Client: The target is a TrmB N-terminal domain-containing transcription regulator from Methanopyri: MRDLRPITVELKHGVAELTPEKVLSCTFGISEEAARAYILMLKREEEAPFTVEEVGELMNRSRSVAQRALQALMEVGLVKREPRILPRGGRRYLYTPVSWEVARKLGKDNVRRICETIERWFDEFELEEAEGGEKDVGEAPVQG

The starting design is a 63-residue minibinder: MSLIDRLWVRLFKFIAREAVRAGDGQLLRMTWNITEYVMRLRGYSLEEAEQIADDVIEAGRRQ

Folding the sequences together gives this model.
């Protein structure tokens, strides 16, 4: 796995850091906290699968914070959950981060989805509609 | 808000509407996060960027 490094981005009033957490947050639609949880798990992927408690320890956060992060990660395909049946019945869940190779593909697919939407905007946007004021927010121009 | 910023916001509102129309909750959340970040790049404070992102999503849900 290549190092995940911040990228310096110039702001109007200075420079900001485009961290791996921010990139994942934007490209997967998850919180930076959830993105951080994935990165921490990925860095120790040889120790997978993890319990919720172990993820909380990695994050230095409560069990409930870790639970919410893991739920978000499962929803976007960055973590897989497997049940473990307890001797007395009931369930305990173990969590495995998907490999960076899989995450890379998923992230690029997500970027493609939003880029395709932007391309449709360019195809449909009419300059005369913009001059005439806003008619209906989010409605594409009649002709592209 | 500058003309360039208004164009960014119009684009993000379009994306939000498409996400709502498609029932794509992930795309909607991505749009919020991206709007917040781009507005921060444009020089808005965190509070201002979050409010703009909220407004974008609200506009996308209004039809």
């Amino acid at each position: 796995m290549r190092d995940l490094r911040p990228i310096t981005v110039e702001l109007k009033h200075g420079v900001a850091e485009l961290t791996p957490e921010k990139v994942l947050s934007c490209t997967f639609g998850i919180s930076e906290e959830a993105a951080r949880a994935y990165i921490l798990m990925l860095k120790r992927e040889e120790e997978a699968p993890f319990t919720v408690e172990e993820v909380g320890e990695l994050m230095n956060r409560s069990r409930s914070v870790a639970q919410r992060a893991l739920q978000a990660l499962m929803e976007v395909g960055l973590v897989k959950r497997e049940p473990r049946i307890l001797p007395r019945g009931g369930r305990r869940y173990l969590y495995t981060p998907v490999s960076w190779e899989v995450a890379r593909k998923l992230g690029k697919d997500n970027v493609r989805r939003i880029c395709e939407t932007i391309e449709r905007w360019f195809d449909e946007f009419e300059l005369e509609e913009a001059e005439g004021g806003e008619k209906d927010v989010g409605e594409a121009p009649v002709q592209g | 808000m500058s003309l360039i910023d208004r164009l960014w916001v119009r684009l993000f509102k379009f994306i939000a509407r498409e996400a709502v129309r498609a029932g794509d909750g992930q795309l909607l959340r991505m749009t919020w996060n991206i709007t917040e970040y781009v507005m921060r790049l444009r020089g808005y404070s965190l509070e201002e960027a979050e409010q703009i992102a909220d407004d974008v999503i609200e506009a996308g849900r209004r039809q």

Where do they meet?

Consultant: Binder helix 1 lies along the target helix bearing I114, T117, I118 and W121. Binder helix 2 covers the target stretch from K22 to I30. Binder E18, D24 and E36 form salt bridges with target R120, R113 and K22, respectively. All structures and outcomes here are computed, with no experiment to confirm them.

Client: What happens in the first trial, with binder swaps F14Y and Y37F?

Consultant: The pair scores far above the start and becomes the current lead. Y14 keeps the ring against target T117 and W121, and adds packing and a hydrogen bond with target E124. F37 still rests on target L18 and K22 without its hydroxyl. The new bond plausibly helps, but neither swap is tested alone.

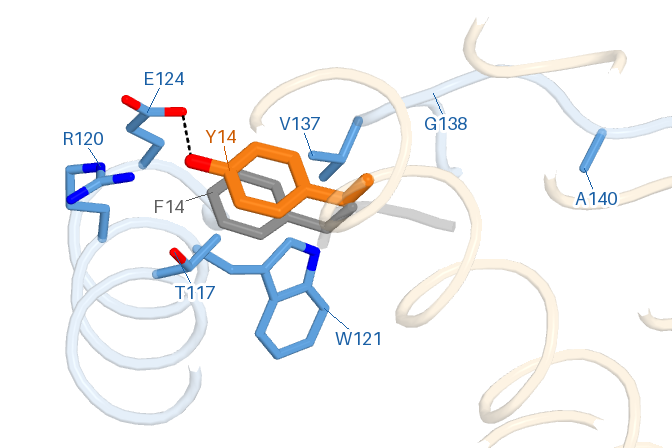
F14Y near target T117, W121 and E124, with the old side chain gray, the new one orange and target residues blue. These views use one predicted model apiece and draw its polar contacts as dashes; the text goes by what most predictions agree on, which may be fewer bonds.

Client: With both swaps carried forward, what does E36N do?

Consultant: Predicted binding is much weaker. The salt bridge from helix 2 to target K22 disappears, and the shorter, neutral asparagine finds no lasting partner. That charge pair appears important.

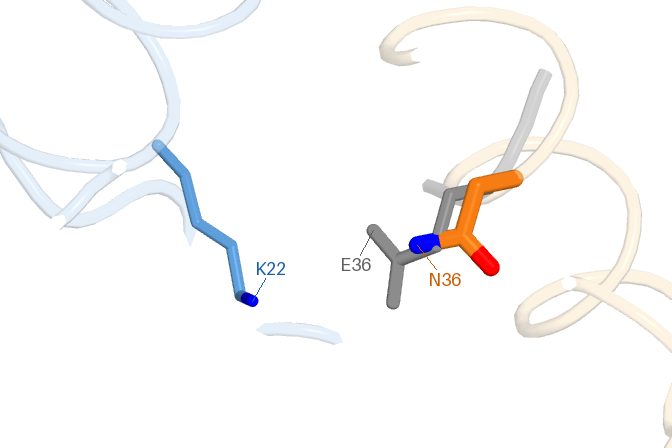
E36N beside target K22.

Client: What about R40L?

Consultant: It scores below the current lead. Neither side chain has a stable target contact here. Binder M30 gains contact with target I114 while binder I15 loses it, which doesn't clearly explain the drop.

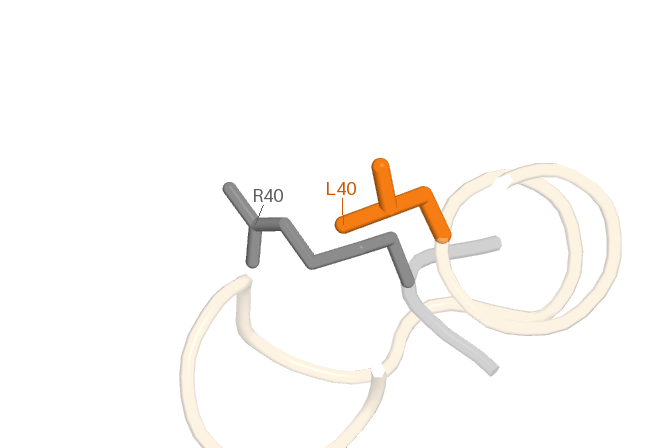
R40L, with no target residue close enough to show.

Client: And R42E?

Consultant: The predicted effect is negative. Where arginine has no steady partner, glutamate forms a salt bridge with target K12, while binder Q26 loses a hydrogen bond to target R113. The cause is unclear, but an added salt bridge evidently guarantees no gain.

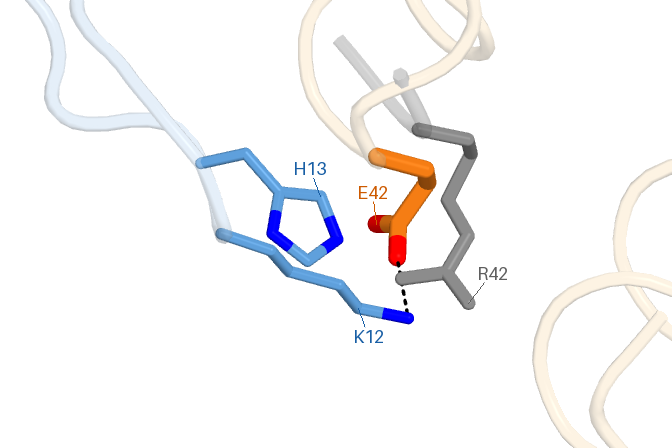
R42E near target K12 and H13.

Client: How do L11S and Q26V fare together?

Consultant: They make a far poorer predicted binder. In the current lead, binder L11 lies against target W121, while Q26 touches target F28 and V76 and hydrogen-bonds to target R113 and the F28 backbone. Serine offers less nonpolar surface, and valine's side chain cannot form those bonds. Either could matter, and the variant has no reliable placement to inspect.

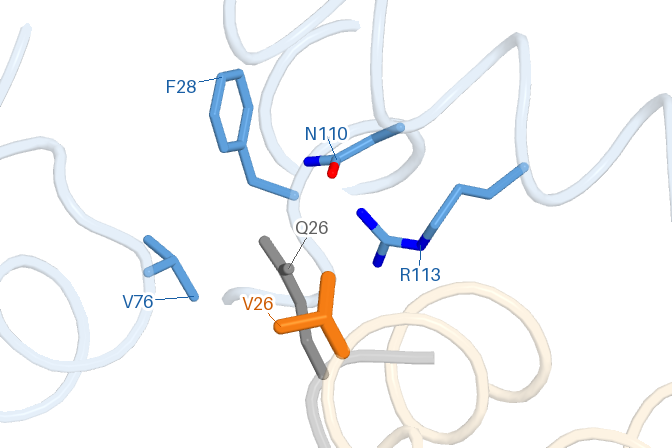
Q26V near target F28, V76 and R113.

Client: What does F37R give?

Consultant: It is predicted to bind much more weakly. The ring that rests on target L18 and K22 is gone, and the binder's position becomes uncertain. A positive charge probably sits badly beside a leucine and a lysine.

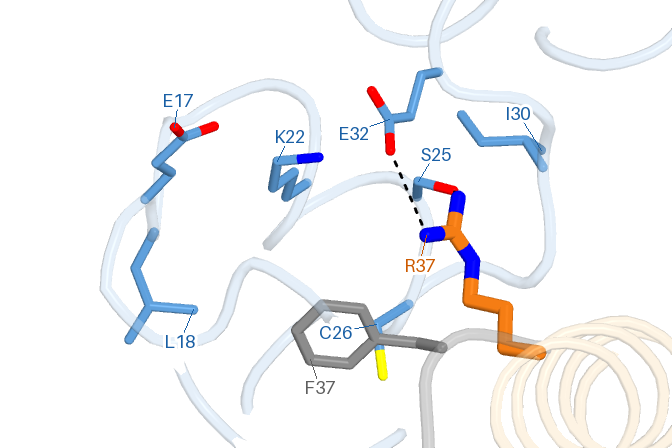
F37R near target L18, K22 and C26.

Client: And L7F with N33H?

Consultant: Predicted binding is about the same, so neither is kept. F7 reaches target W121, where leucine has no steady contact. H33 keeps asparagine's bond to the target I30 backbone, bonds to target S25 itself instead of its backbone, and adds packing on target G29 and I30. Binder Q26 loses its bond to target R113. The extra contacts bring no net gain.

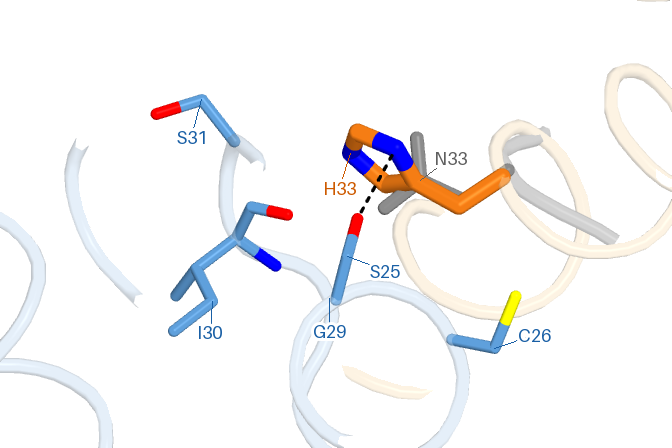
N33H near target S25, C26, G29 and I30.

Client: What comes of R10M with E18L?

Consultant: This trial scores far below the current lead. Position 10 only grazes target F125 with either residue. Leucine at 18 gives up glutamate's salt bridge to target R120 and most of its contact with target T117. That loss is the likelier cause, though the swaps aren't separated.

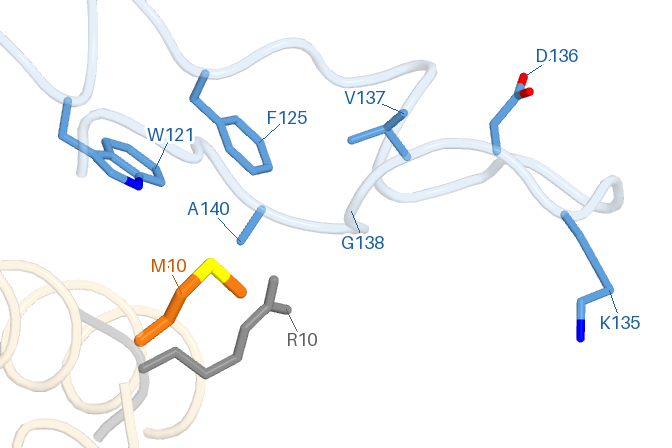
R10M near target W121, F125 and G138.

Client: How about R17K?

Consultant: It scores about level with the current lead, which stays. Both side chains are positive, and neither holds a target contact in this design.

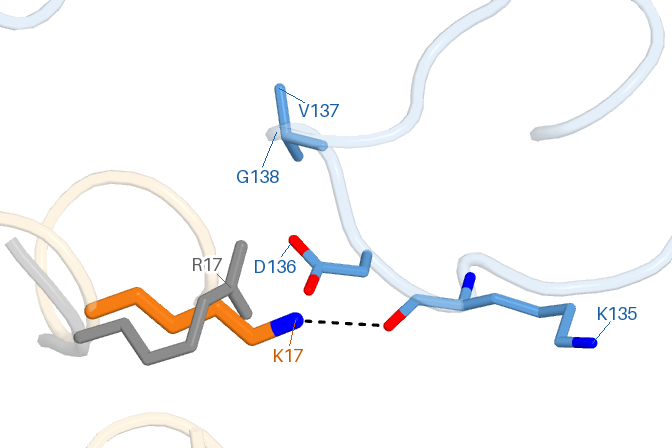
R17K near target D136 and V137.

Client: What do M30E and E36M do?

Consultant: The predicted effect is strongly negative. In the current lead, M30 nestles among target T27, F28, G29 and N110, and E36 pairs with target K22. The variant cannot be placed confidently. Burying a charge at 30 may be costly, but the loss of E36 could suffice, judging by E36N.

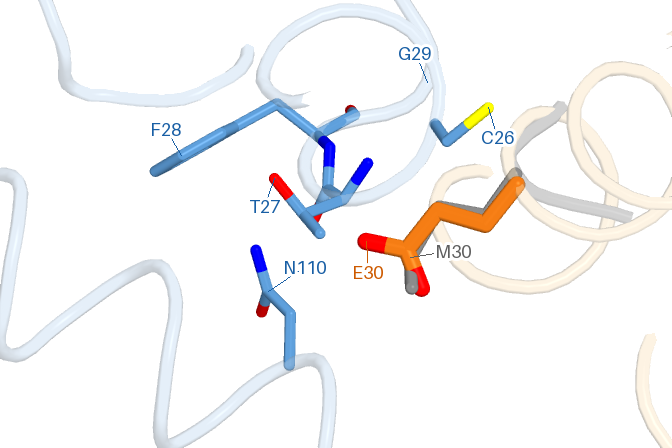
M30E, overlaid on the earlier design's pose, near target T27, F28, G29 and N110.

Client: And K13T with F37N?

Consultant: Predicted binding is far weaker. K13 has no steady contact in the current lead, whereas F37 covers target L18 and K22, and no dependable arrangement emerges for the variant. Given F37R, losing the ring is the main suspect, although K13T may contribute.

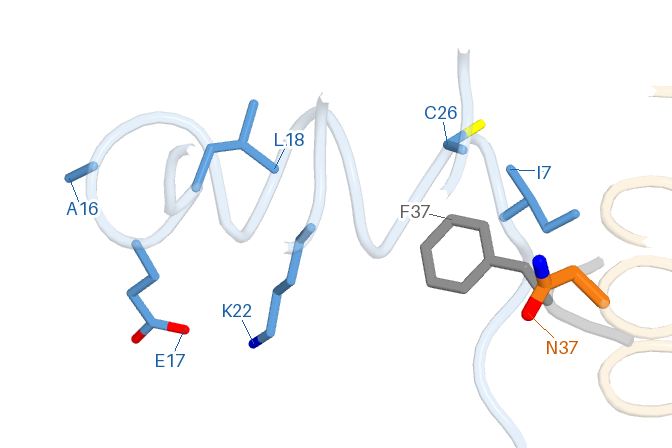
F37N near target L18 and K22.

Client: What does Y14L do?

Consultant: It is a much poorer predicted binder. Leucine still touches target W121 but loses tyrosine's contacts with target T117 and E124, including the hydrogen bond. Binder L11 also trades target W121 for I118. A smaller, purely nonpolar side chain seems unable to span this stretch of helix.

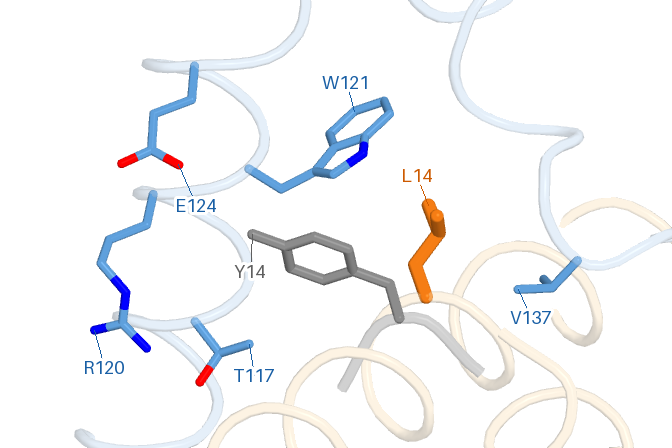
Y14L near target T117, W121 and E124.

Client: How does Y14F with Q26R compare?

Consultant: The pair scores far below the current lead. F14 stays against target T117 and W121 but loses target E124. R26 keeps target V76, yet exchanges glutamine's bonds to target F28 and R113 for one to the target E75 backbone, and the binder shifts. The missing hydroxyl and the longer side chain at 26 could both contribute.

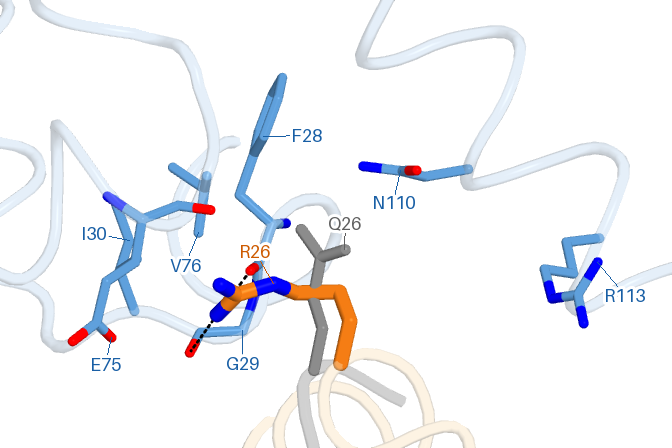
Q26R near target F28, E75, V76 and R113.

Client: And I15F?

Consultant: It is predicted to bind far more weakly. Phenylalanine meets the same target residues as isoleucine: I114, T117 and I118. However, binder Y14 loses packing against target E124, and binder L27 against target I114. The ring may be too bulky for this spot, disturbing its neighbours.

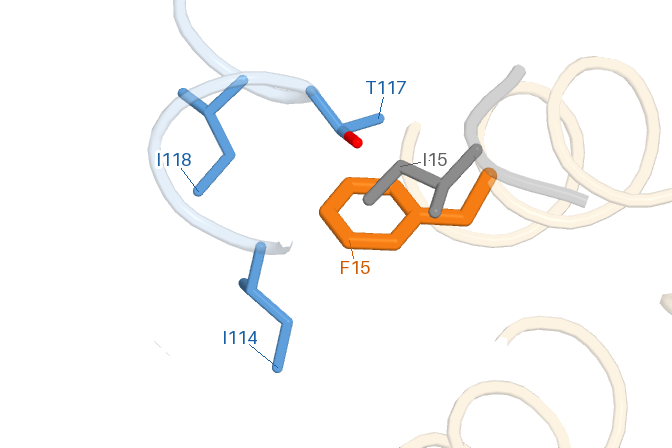
I15F near target I114, T117 and I118.

Client: What about R10H?

Consultant: It is predicted to bind more tightly and becomes the current lead. Arginine merely brushes target F125 and G138, whereas histidine lies against F125 and hydrogen-bonds to target W121 and E129. Along helix 1, binder L3, L7 and L11 gain contacts with target E131, F125 and I118, respectively. A compact polar ring seems to suit this aromatic and acidic patch, even though binder Q26 lets go of target R113, and binder L41 of target L11.

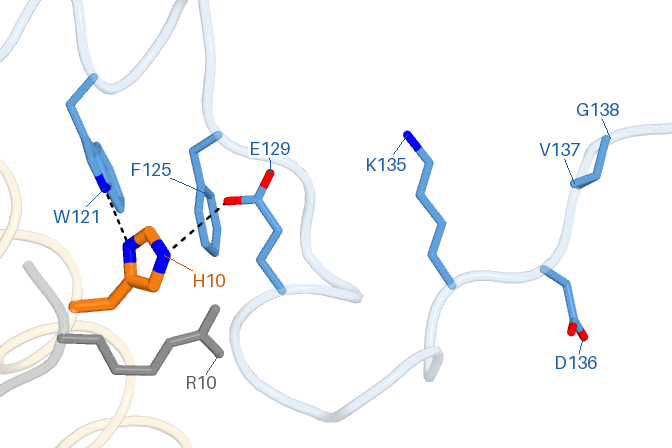
R10H near target W121, F125 and E129.

Client: With H10 carried forward, what do L27F and Y44H do?

Consultant: The predicted effect is roughly neutral, and neither is kept. F27 retains leucine's contact with target I114 and adds target R113, while loop position 44 only skims target H13 either way. Elsewhere gains and losses seem to balance: binder M30 picks up target I114, for instance, as binder I15 loses it.

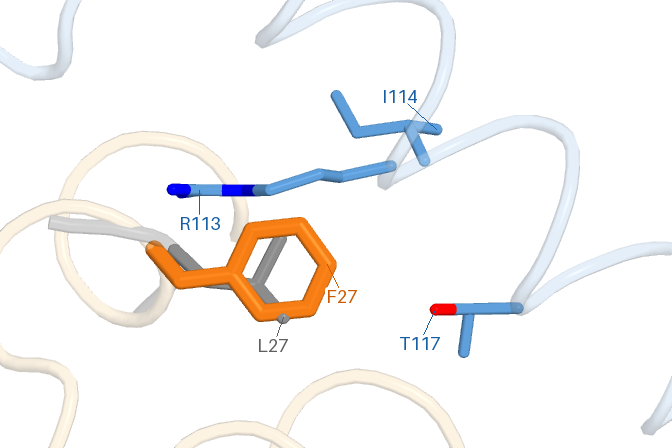
L27F near target R113, I114 and T117.

Client: Which design is best overall?

Consultant: The one carrying R10H, F14Y and Y37F, which scores far above the start and has a confidently predicted interface. Its sequence is: MSLIDRLWVHLFKYIAREAVRAGDGQLLRMTWNITEFVMRLRGYSLEEAEQIADDVIEAGRRQ

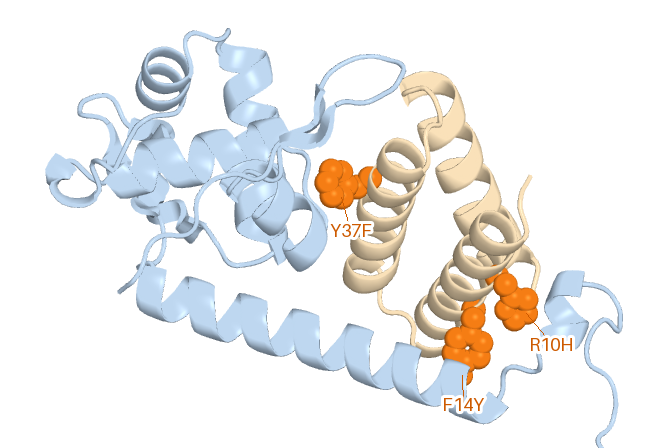
The final complex, with the target pale blue, the binder pale orange, and the R10H, F14Y and Y37F side chains as orange spheres.

Client: What does this target want from a binder?

Consultant: On helix 1, the predictions favor histidine at 10 for target W121, F125 and E129, tyrosine at 14 spanning target T117 to E124, and a modestly sized aliphatic residue at 15 against target I114 and I118. On helix 2, they favor an acid at 36 facing target K22 and a nonpolar ring at 37 over target L18. Single swaps support each of these, as well as keeping the arginines at 40 and 42, for less obvious reasons.

Paired swaps suggest, less firmly, keeping the binder's nonpolar L11 and M30, its acidic E18 opposite target R120, and its Q26 bonded to the target F28 backbone. The predictions disfavor breaking the salt bridge at 36, shrinking 14, enlarging 15, or putting a charged or small polar side chain at 37.